Q: The target is an archaeal B3/B4 tRNA-binding domain-containing protein, and the binder is a nanobody.

Target sequence: MQFVIDNSILAKFPEVKIGVLVAKNIDNSGSDAKLTSELRSVEEDVRSKLDVQTLVDNSKISDWRKAYSAFGSKPKTYKNSVEALIRRVLKGDELPDINKIVNIYNLISLKHILPAGGDDIDKVDGDVTLTIAKGGENFTLLGSLQEEVADEGEVIYQDNKEVLCRRWNWRECDKTKMTVETKNVCIVLEALESTTKEELSVALEELKEKVETFCKGETETFFLDKEKNKINF

Starting design: QLQLVESGGGLVQAGGSLRLSCTASGSTDEMGWFRQGPGKEREFVASINTDDGKTYYVDSVKGRFTISRDNAKNTLYLQMNSLKSEDTAVYYCAAAVRKFGDATIHWGKGTRVTVSS

Predicted structure:
Amino acid sequence: MQFVIDNSILAKFPEVKIGVLVAKNIDNSGSDAKLTSELRSVEEDVRSKLDVQTLVDNSKISDWRKAYSAFGSKPKTYKNSVEALIRRVLKGDELPDINKIVNIYNLISLKHILPAGGDDIDKVDGDVTLTIAKGGENFTLLGSLQEEVADEGEVIYQDNKEVLCRRWNWRECDKTKMTVETKNVCIVLEALESTTKEELSVALEELKEKVETFCKGETETFFLDKEKNKINF
Amino acid sequence: QLQLVESGGGLVQAGGSLRLSCTASGSTDEMGWFRQGPGKEREFVASINTDDGKTYYVDSVKGRFTISRDNAKNTLYLQMNSLKSEDTAVYYCAAAVRKFGDATIHWGKGTRVTVSS
Repeated sequence: MQFVIDNSILAKFPEVKIGVLVAKNIDNSGSDAKLTSELRSVEEDVRSKLDVQTLVDNSKISDWRKAYSAFGSKPKTYKNSVEALIRRVLKGDELPDINKIVNIYNLISLKHILPAGGDDIDKVDGDVTLTIAKGGENFTLLGSLQEEVADEGEVIYQDNKEVLCRRWNWRECDKTKMTVETKNVCIVLEALESTTKEELSVALEELKEKVETFCKGETETFFLDKEKNKINF
Repeated sequence: QLQLVESGGGLVQAGGSLRLSCTASGSTDEMGWFRQGPGKEREFVASINTDDGKTYYVDSVKGRFTISRDNAKNTLYLQMNSLKSEDTAVYYCAAAVRKFGDATIHWGKGTRVTVSS
């Protein structure tokens, strides 16, 4: 299986960096009270350090809002994944306890202010590509009442058959969702100009350690950028 | 639990109009209408997304039905014009509530629409 950043993305966003964790033969069943406690602790840290009134001025959040505008998605309408997550926590909500993998990447996303998400790679058809949509590519939103299509010019993750995530990290599909039965995953951390490769590396290693601690399995990490735009795993 | 309360069903002559309503007890990410005709499976009719207001329709109702929402009242509407006998069905309100990494679909009890010739 390949994971590819298309050249059209690198042309538009030359500072993009993606950390990838591949974890195989994991145990995503059950819940873990220590993991939940760590998630709640990170939520409290976010509430103590960030303010909803100034969130858009945070350099990492501002990067994603500018990126969304650049591909035609108004940031006032379409929230990137980490901004949406932080706004939920700042409103006073606890993030839902979904499953161990989802709890882990939401924890890492909040802690490092990085979009995080992933796919059950047993449900992926062929390769995963980050690219610019031509328009009309099929997408089945997680928990949707009907099927959607991608708009021309939006940034998407797609496999060989359909869209996996619309507007970069805005809405993920139903097909590759993480479940308690998931054994093999690809998790990404996404960074733009305000996040250094060193910062991304720290977050990716912490993600790897938490997956190994709570889910076990065999893990491997990768980096993609303009110098290395594809990996095989 | 999220509750969906439908109203506006009834008996109407072919060519007539009817407006269905559905009030949600809380926030939703997408709302829509499904229908189940006599001896048929439940089918998608129309939906609307809360965040961008984008609408979707099954082909058989395009140009005749209009879905809309009053976000302040958490109320979904289906304006049904130029009704045909084949539109006779129980109409169900549905809502999707999405939480980061999970989602739930909620259903109303349904409201009956009968189109007579």

How does this design sit on the target?

A: The prediction gives it no settled position. All structures and binding effects here are computed, not measured. Residues are numbered sequentially along each chain, without an antibody scheme, and each mutant is compared with the template, the best design so far.

Q: What does proline in place of Phe100 do in the binder's CDR3 loop?

A: It is predicted to impair binding. Proline removes an aromatic ring and restricts the backbone, but without a reliable pose neither effect can be blamed.

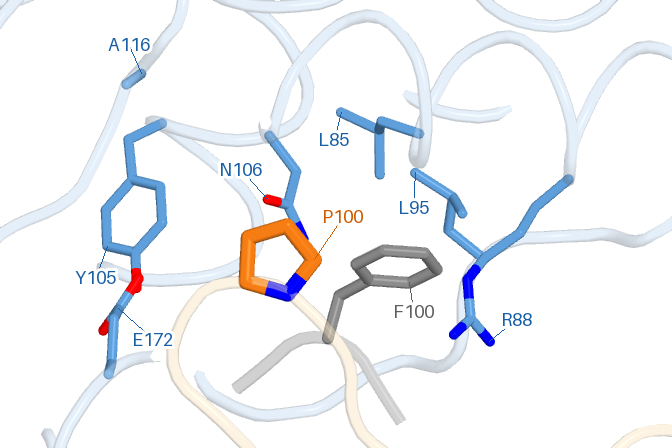
Proline in place of Phe100, with the old side chain gray, the new one orange and target residues, including Leu85, Tyr105 and Asn106, blue. Dashes in these pictures mark polar contacts in a single prediction; the text counts only contacts that most of the models share.

Q: And valine in place of Tyr56, just past CDR2, with arginine in place of Lys99 in CDR3?

A: This mutant is predicted to bind more weakly. Position 99 stays positive while position 56 loses its ring and hydroxyl, though no dependable contacts show which change matters.

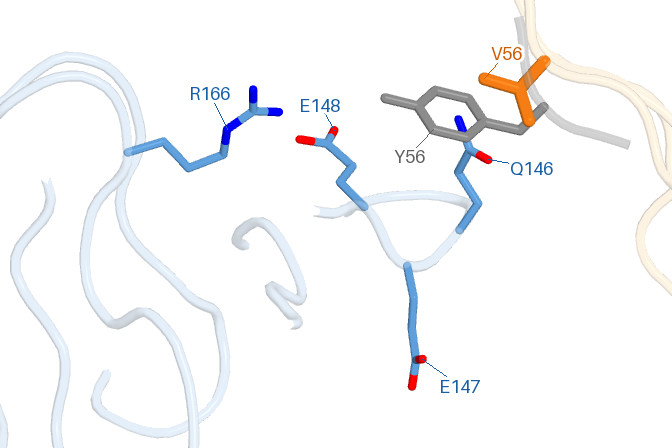
Valine in place of Tyr56, with target Gln146, Glu148 and Arg166.

Q: What about isoleucine in place of Arg98, together with proline in place of Phe100?

A: The pair is predicted to be harmful. CDR3 loses a charge and probably some flexibility, and its placement remains uncertain.

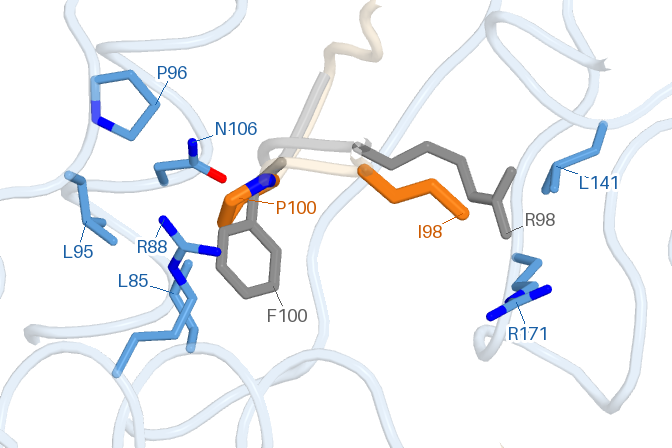
Isoleucine in place of Arg98 and proline in place of Phe100, with target Leu85, Arg88 and Leu141.

Q: Suppose the binder has threonine in place of Tyr56 and serine in place of Asp102?

A: Weaker binding is predicted. Small hydroxyl-bearing side chains replace a ring and a CDR3 acid, but the pose is too uncertain to explain the result.

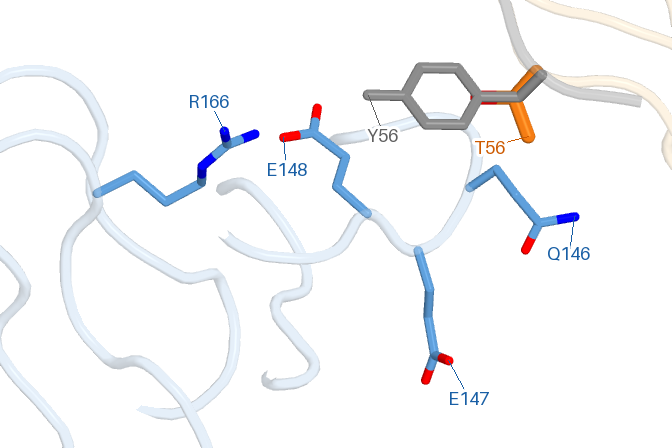
Threonine in place of Tyr56, with target Gln146, Glu147 and Glu148.

Q: How does aspartate in place of Lys54 fare alongside phenylalanine in place of Tyr56?

A: Together they are predicted to impair binding. One reverses a CDR2 charge and the other removes a hydroxyl, and their effects cannot be separated.

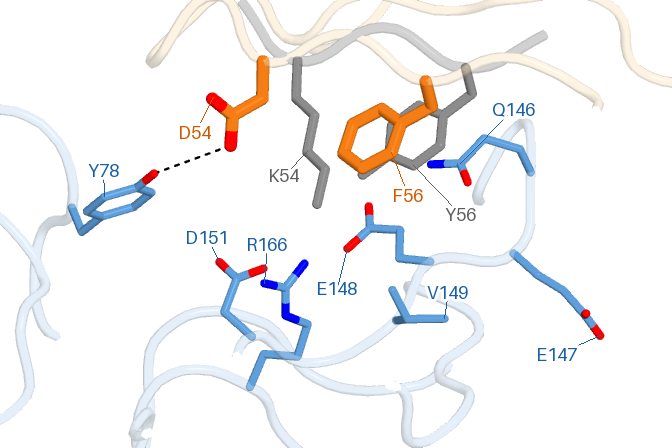
Aspartate in place of Lys54 and phenylalanine in place of Tyr56, with target Gln146, Glu148 and Asp151.

Q: What happens with phenylalanine in place of Asp51, in CDR2?

A: That change is predicted to be harmful. A small acid becomes a bulky hydrophobic group, and the nanobody still has no clear position.

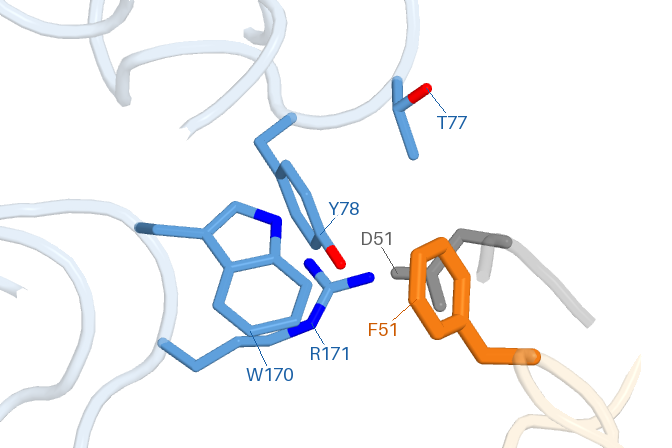
Phenylalanine in place of Asp51, with target Tyr78, Trp170 and Arg171.

Q: And glutamine in place of Tyr56, with tyrosine in place of Asp102?

A: The mutant is predicted to bind more weakly, with no trustworthy contacts to say why. Each replacement of Tyr56 has come with another change, so its own importance is unresolved.

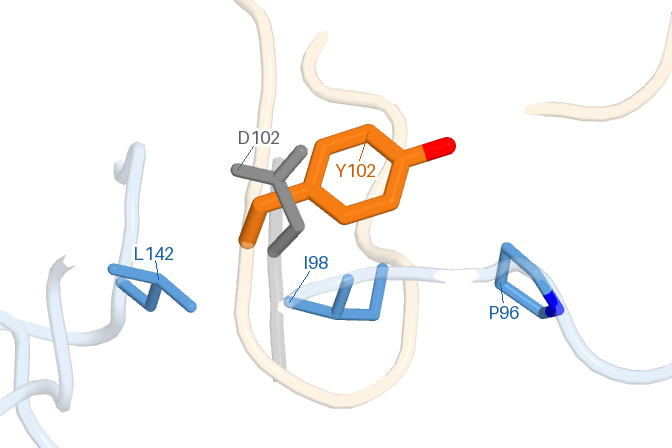
Tyrosine in place of Asp102, with target Pro96, Ile98 and Leu142.

Q: What does histidine in place of Asp51 do?

A: It is predicted to impair binding, so the starting design remains the template. Since histidine and phenylalanine both fall short, this position may prefer a small or negative side chain.

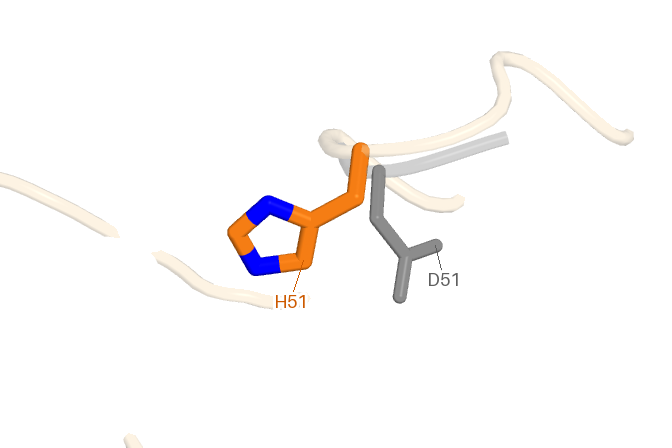
Histidine in place of Asp51, with the old binder laid onto the new pose and no target residue near enough to draw.

Q: How about tyrosine in place of Asn49, in CDR2, and tyrosine in place of Lys99?

A: This mutant is predicted to bind more tightly and becomes the template. A well-defined pose now appears. The binder's Tyr49 lies against target Leu141, Glu148 and Arg171 and hydrogen-bonds to Gln146 and Glu148. Its Tyr99 rests on target Arg88, Pro96 and Ile98.

Tyrosine offers a broad ring with a polar tip, which plausibly suits these partly hydrophobic, partly charged patches. Removing lysine may also ease repulsion from target Arg88. Neither change can be credited alone.

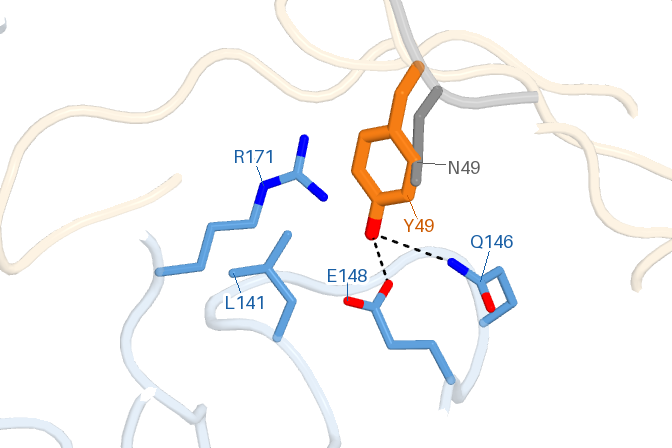
Tyrosine in place of Asn49, with target Leu141, Gln146, Glu148 and Arg171.

Q: On that template, what comes of histidine in place of Tyr99 and tyrosine in place of Gly101?

A: They are predicted to be harmful, and the pose becomes uncertain. In the template, Tyr99 covers the target's Pro96 patch, and the backbone of Gly101 hydrogen-bonds to target Glu172. Histidine may cover less surface, or a bulky ring at 101 may obstruct the backbone's approach.

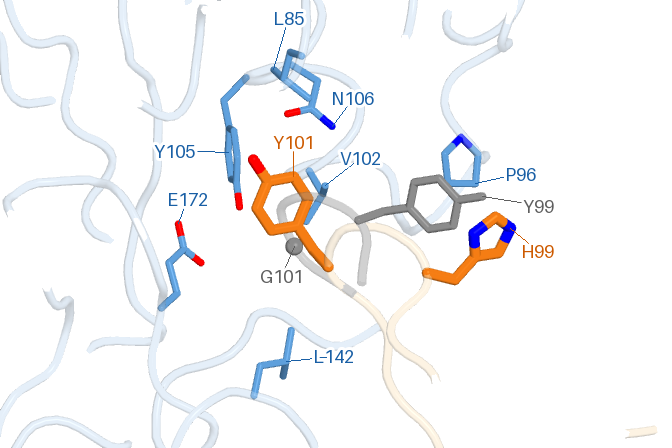
Histidine in place of Tyr99 and tyrosine in place of Gly101, with target Pro96, Tyr105 and Glu172.

Q: And leucine in place of both Tyr99 and Ala103?

A: Binding is predicted to be far weaker, again without a reliable pose. The template's Ala103 sits against target Leu142, where there may be little spare room, while leucine at 99 lacks tyrosine's flat face. Either could contribute.

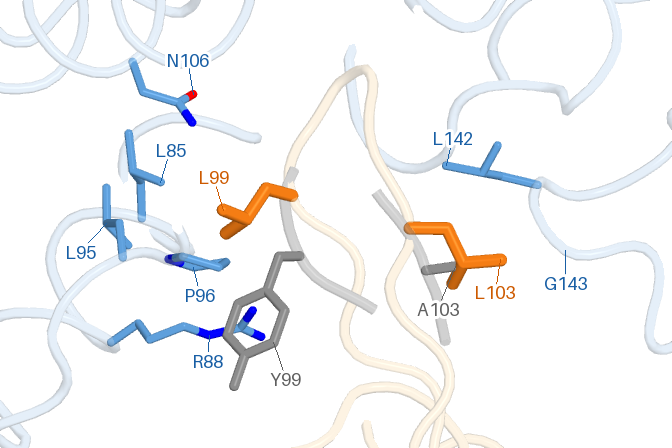
Leucine in place of Tyr99 and Ala103, with target Arg88, Pro96 and Leu142.

Q: What about arginine in place of Phe100?

A: It is predicted to improve binding and is carried forward. Phenylalanine touches target Ala84 and Leu85, whereas arginine lies along Ser81 and Glu172, forms a salt bridge with Glu172 and hydrogen-bonds to the target backbone at Ala116 and Asn169. Its own backbone keeps the bond to target Asn106. Elsewhere, binder Asp29 gains a salt bridge with target Arg88. The long, charged side chain seems to help by reaching polar partners that phenylalanine cannot use.

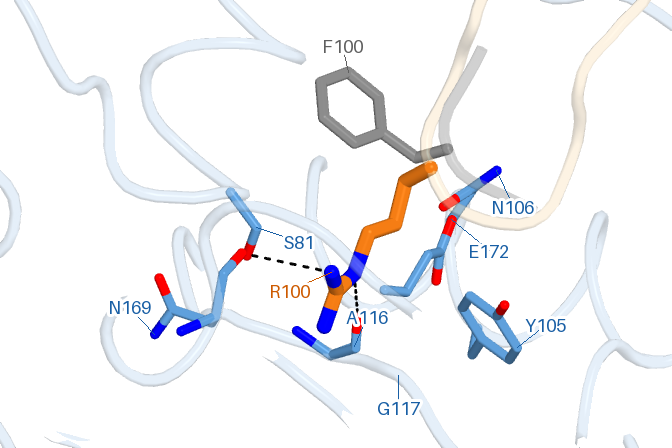
Arginine in place of Phe100, with target Ser81, Ala116, Asn169 and Glu172.

Q: What follows from glutamine in place of Glu30, in CDR1, with proline in place of Arg100?

A: This mutant is predicted to bind far more tightly and becomes the template. Gln30 keeps glutamate's contact with target Leu145 and adds a hydrogen bond to target Gln146, which binder Ser47 now bonds to as well. Pro100 gives up arginine's polar network and nestles against target Leu85, retaining the backbone bond to Asn106.

Glutamine's amide can donate hydrogen bonds, unlike glutamate's carboxylate, and proline may hold the loop in a useful shape. Yet proline is predicted to be harmful in the starting design, so either its effect depends on context, such as the neighboring Tyr99, or Gln30 supplies the gain.

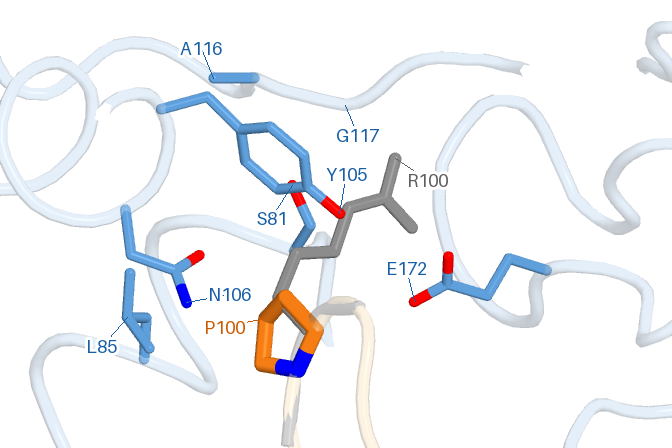
Proline in place of Arg100, with target Leu85, Asn106 and Glu172.

Q: How does methionine in place of Arg98 fare?

A: It is predicted to impair binding. Arg98 leans on target Leu141, hydrogen-bonds to the backbone of Leu142 and Gly143, and uses its own backbone to bond to target Arg88. Methionine touches Leu141 and Arg171 but makes none of those bonds. Packing is also lost between binder Phe44 and target Leu145, and between binder Tyr49 and target Arg171. A long hydrophobic chain alone appears insufficient.

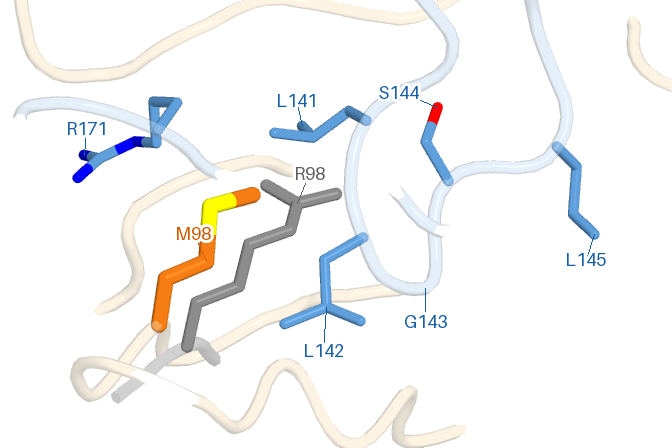
Methionine in place of Arg98, with target Leu141, Leu142, Gly143 and Arg171.

Q: And glutamine in place of Arg98?

A: This too is predicted to bind more weakly. Glutamine only rests against target Arg171, although the backbone of binder Val97 picks up a bond to target Arg88. Both replacements lose the bonds to target Leu142 and Gly143, suggesting that arginine's reach and hydrogen-bond donors matter together.

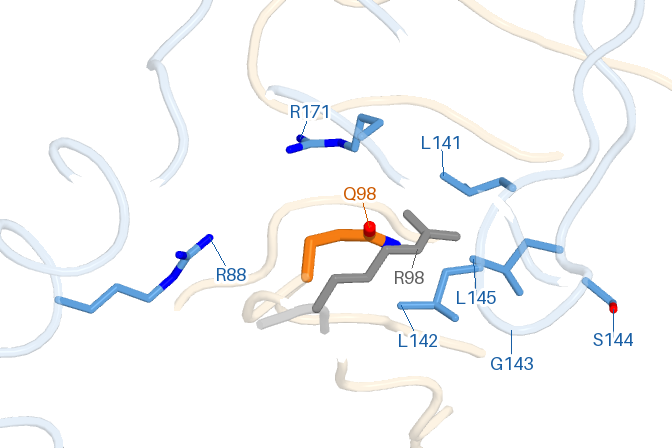
Glutamine in place of Arg98, with target Arg88, Leu142, Gly143 and Arg171.

Q: Which design ranks highest overall?

A: The one with glutamine in place of Glu30, tyrosine in place of Asn49 and Lys99, and proline in place of Phe100. It is predicted to bind far more tightly than the start, with a confidently modelled interface.

Final design: QLQLVESGGGLVQAGGSLRLSCTASGSTDQMGWFRQGPGKEREFVASIYTDDGKTYYVDSVKGRFTISRDNAKNTLYLQMNSLKSEDTAVYYCAAAVRYPGDATIHWGKGTRVTVSS

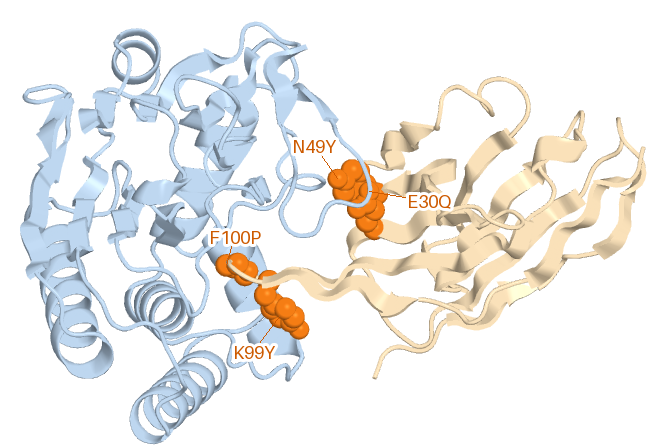
The whole final complex, with the target pale blue, the binder pale orange and side chains that differ from the start as orange spheres.

Q: What does this target want from a binder?

A: The predictions favor tyrosines at binder positions 49 and 99, combining packing with hydrogen bonds, and a neutral amide at 30 together with proline at 100. Each pair is supported only as a pair. Single changes support arginine at 98, reaching the target backbone, and arginine over phenylalanine at 100. They also favor aspartate at 51, which in the final model hydrogen-bonds to target Trp170 and forms a salt bridge with Arg171.

Around these, binder Phe34, Phe44 and Ile105 give target Leu145 hydrophobic cover, while binder Asp29 and Lys54 complement the charges of target Arg88 and Asp151.

The predictions argue against rings at 51 and against methionine or glutamine at 98. More tentatively, since those changes come in pairs, they discourage enlarging Gly101 or Ala103, reversing the charge at 54, or replacing Tyr56, Tyr99 or Asp102.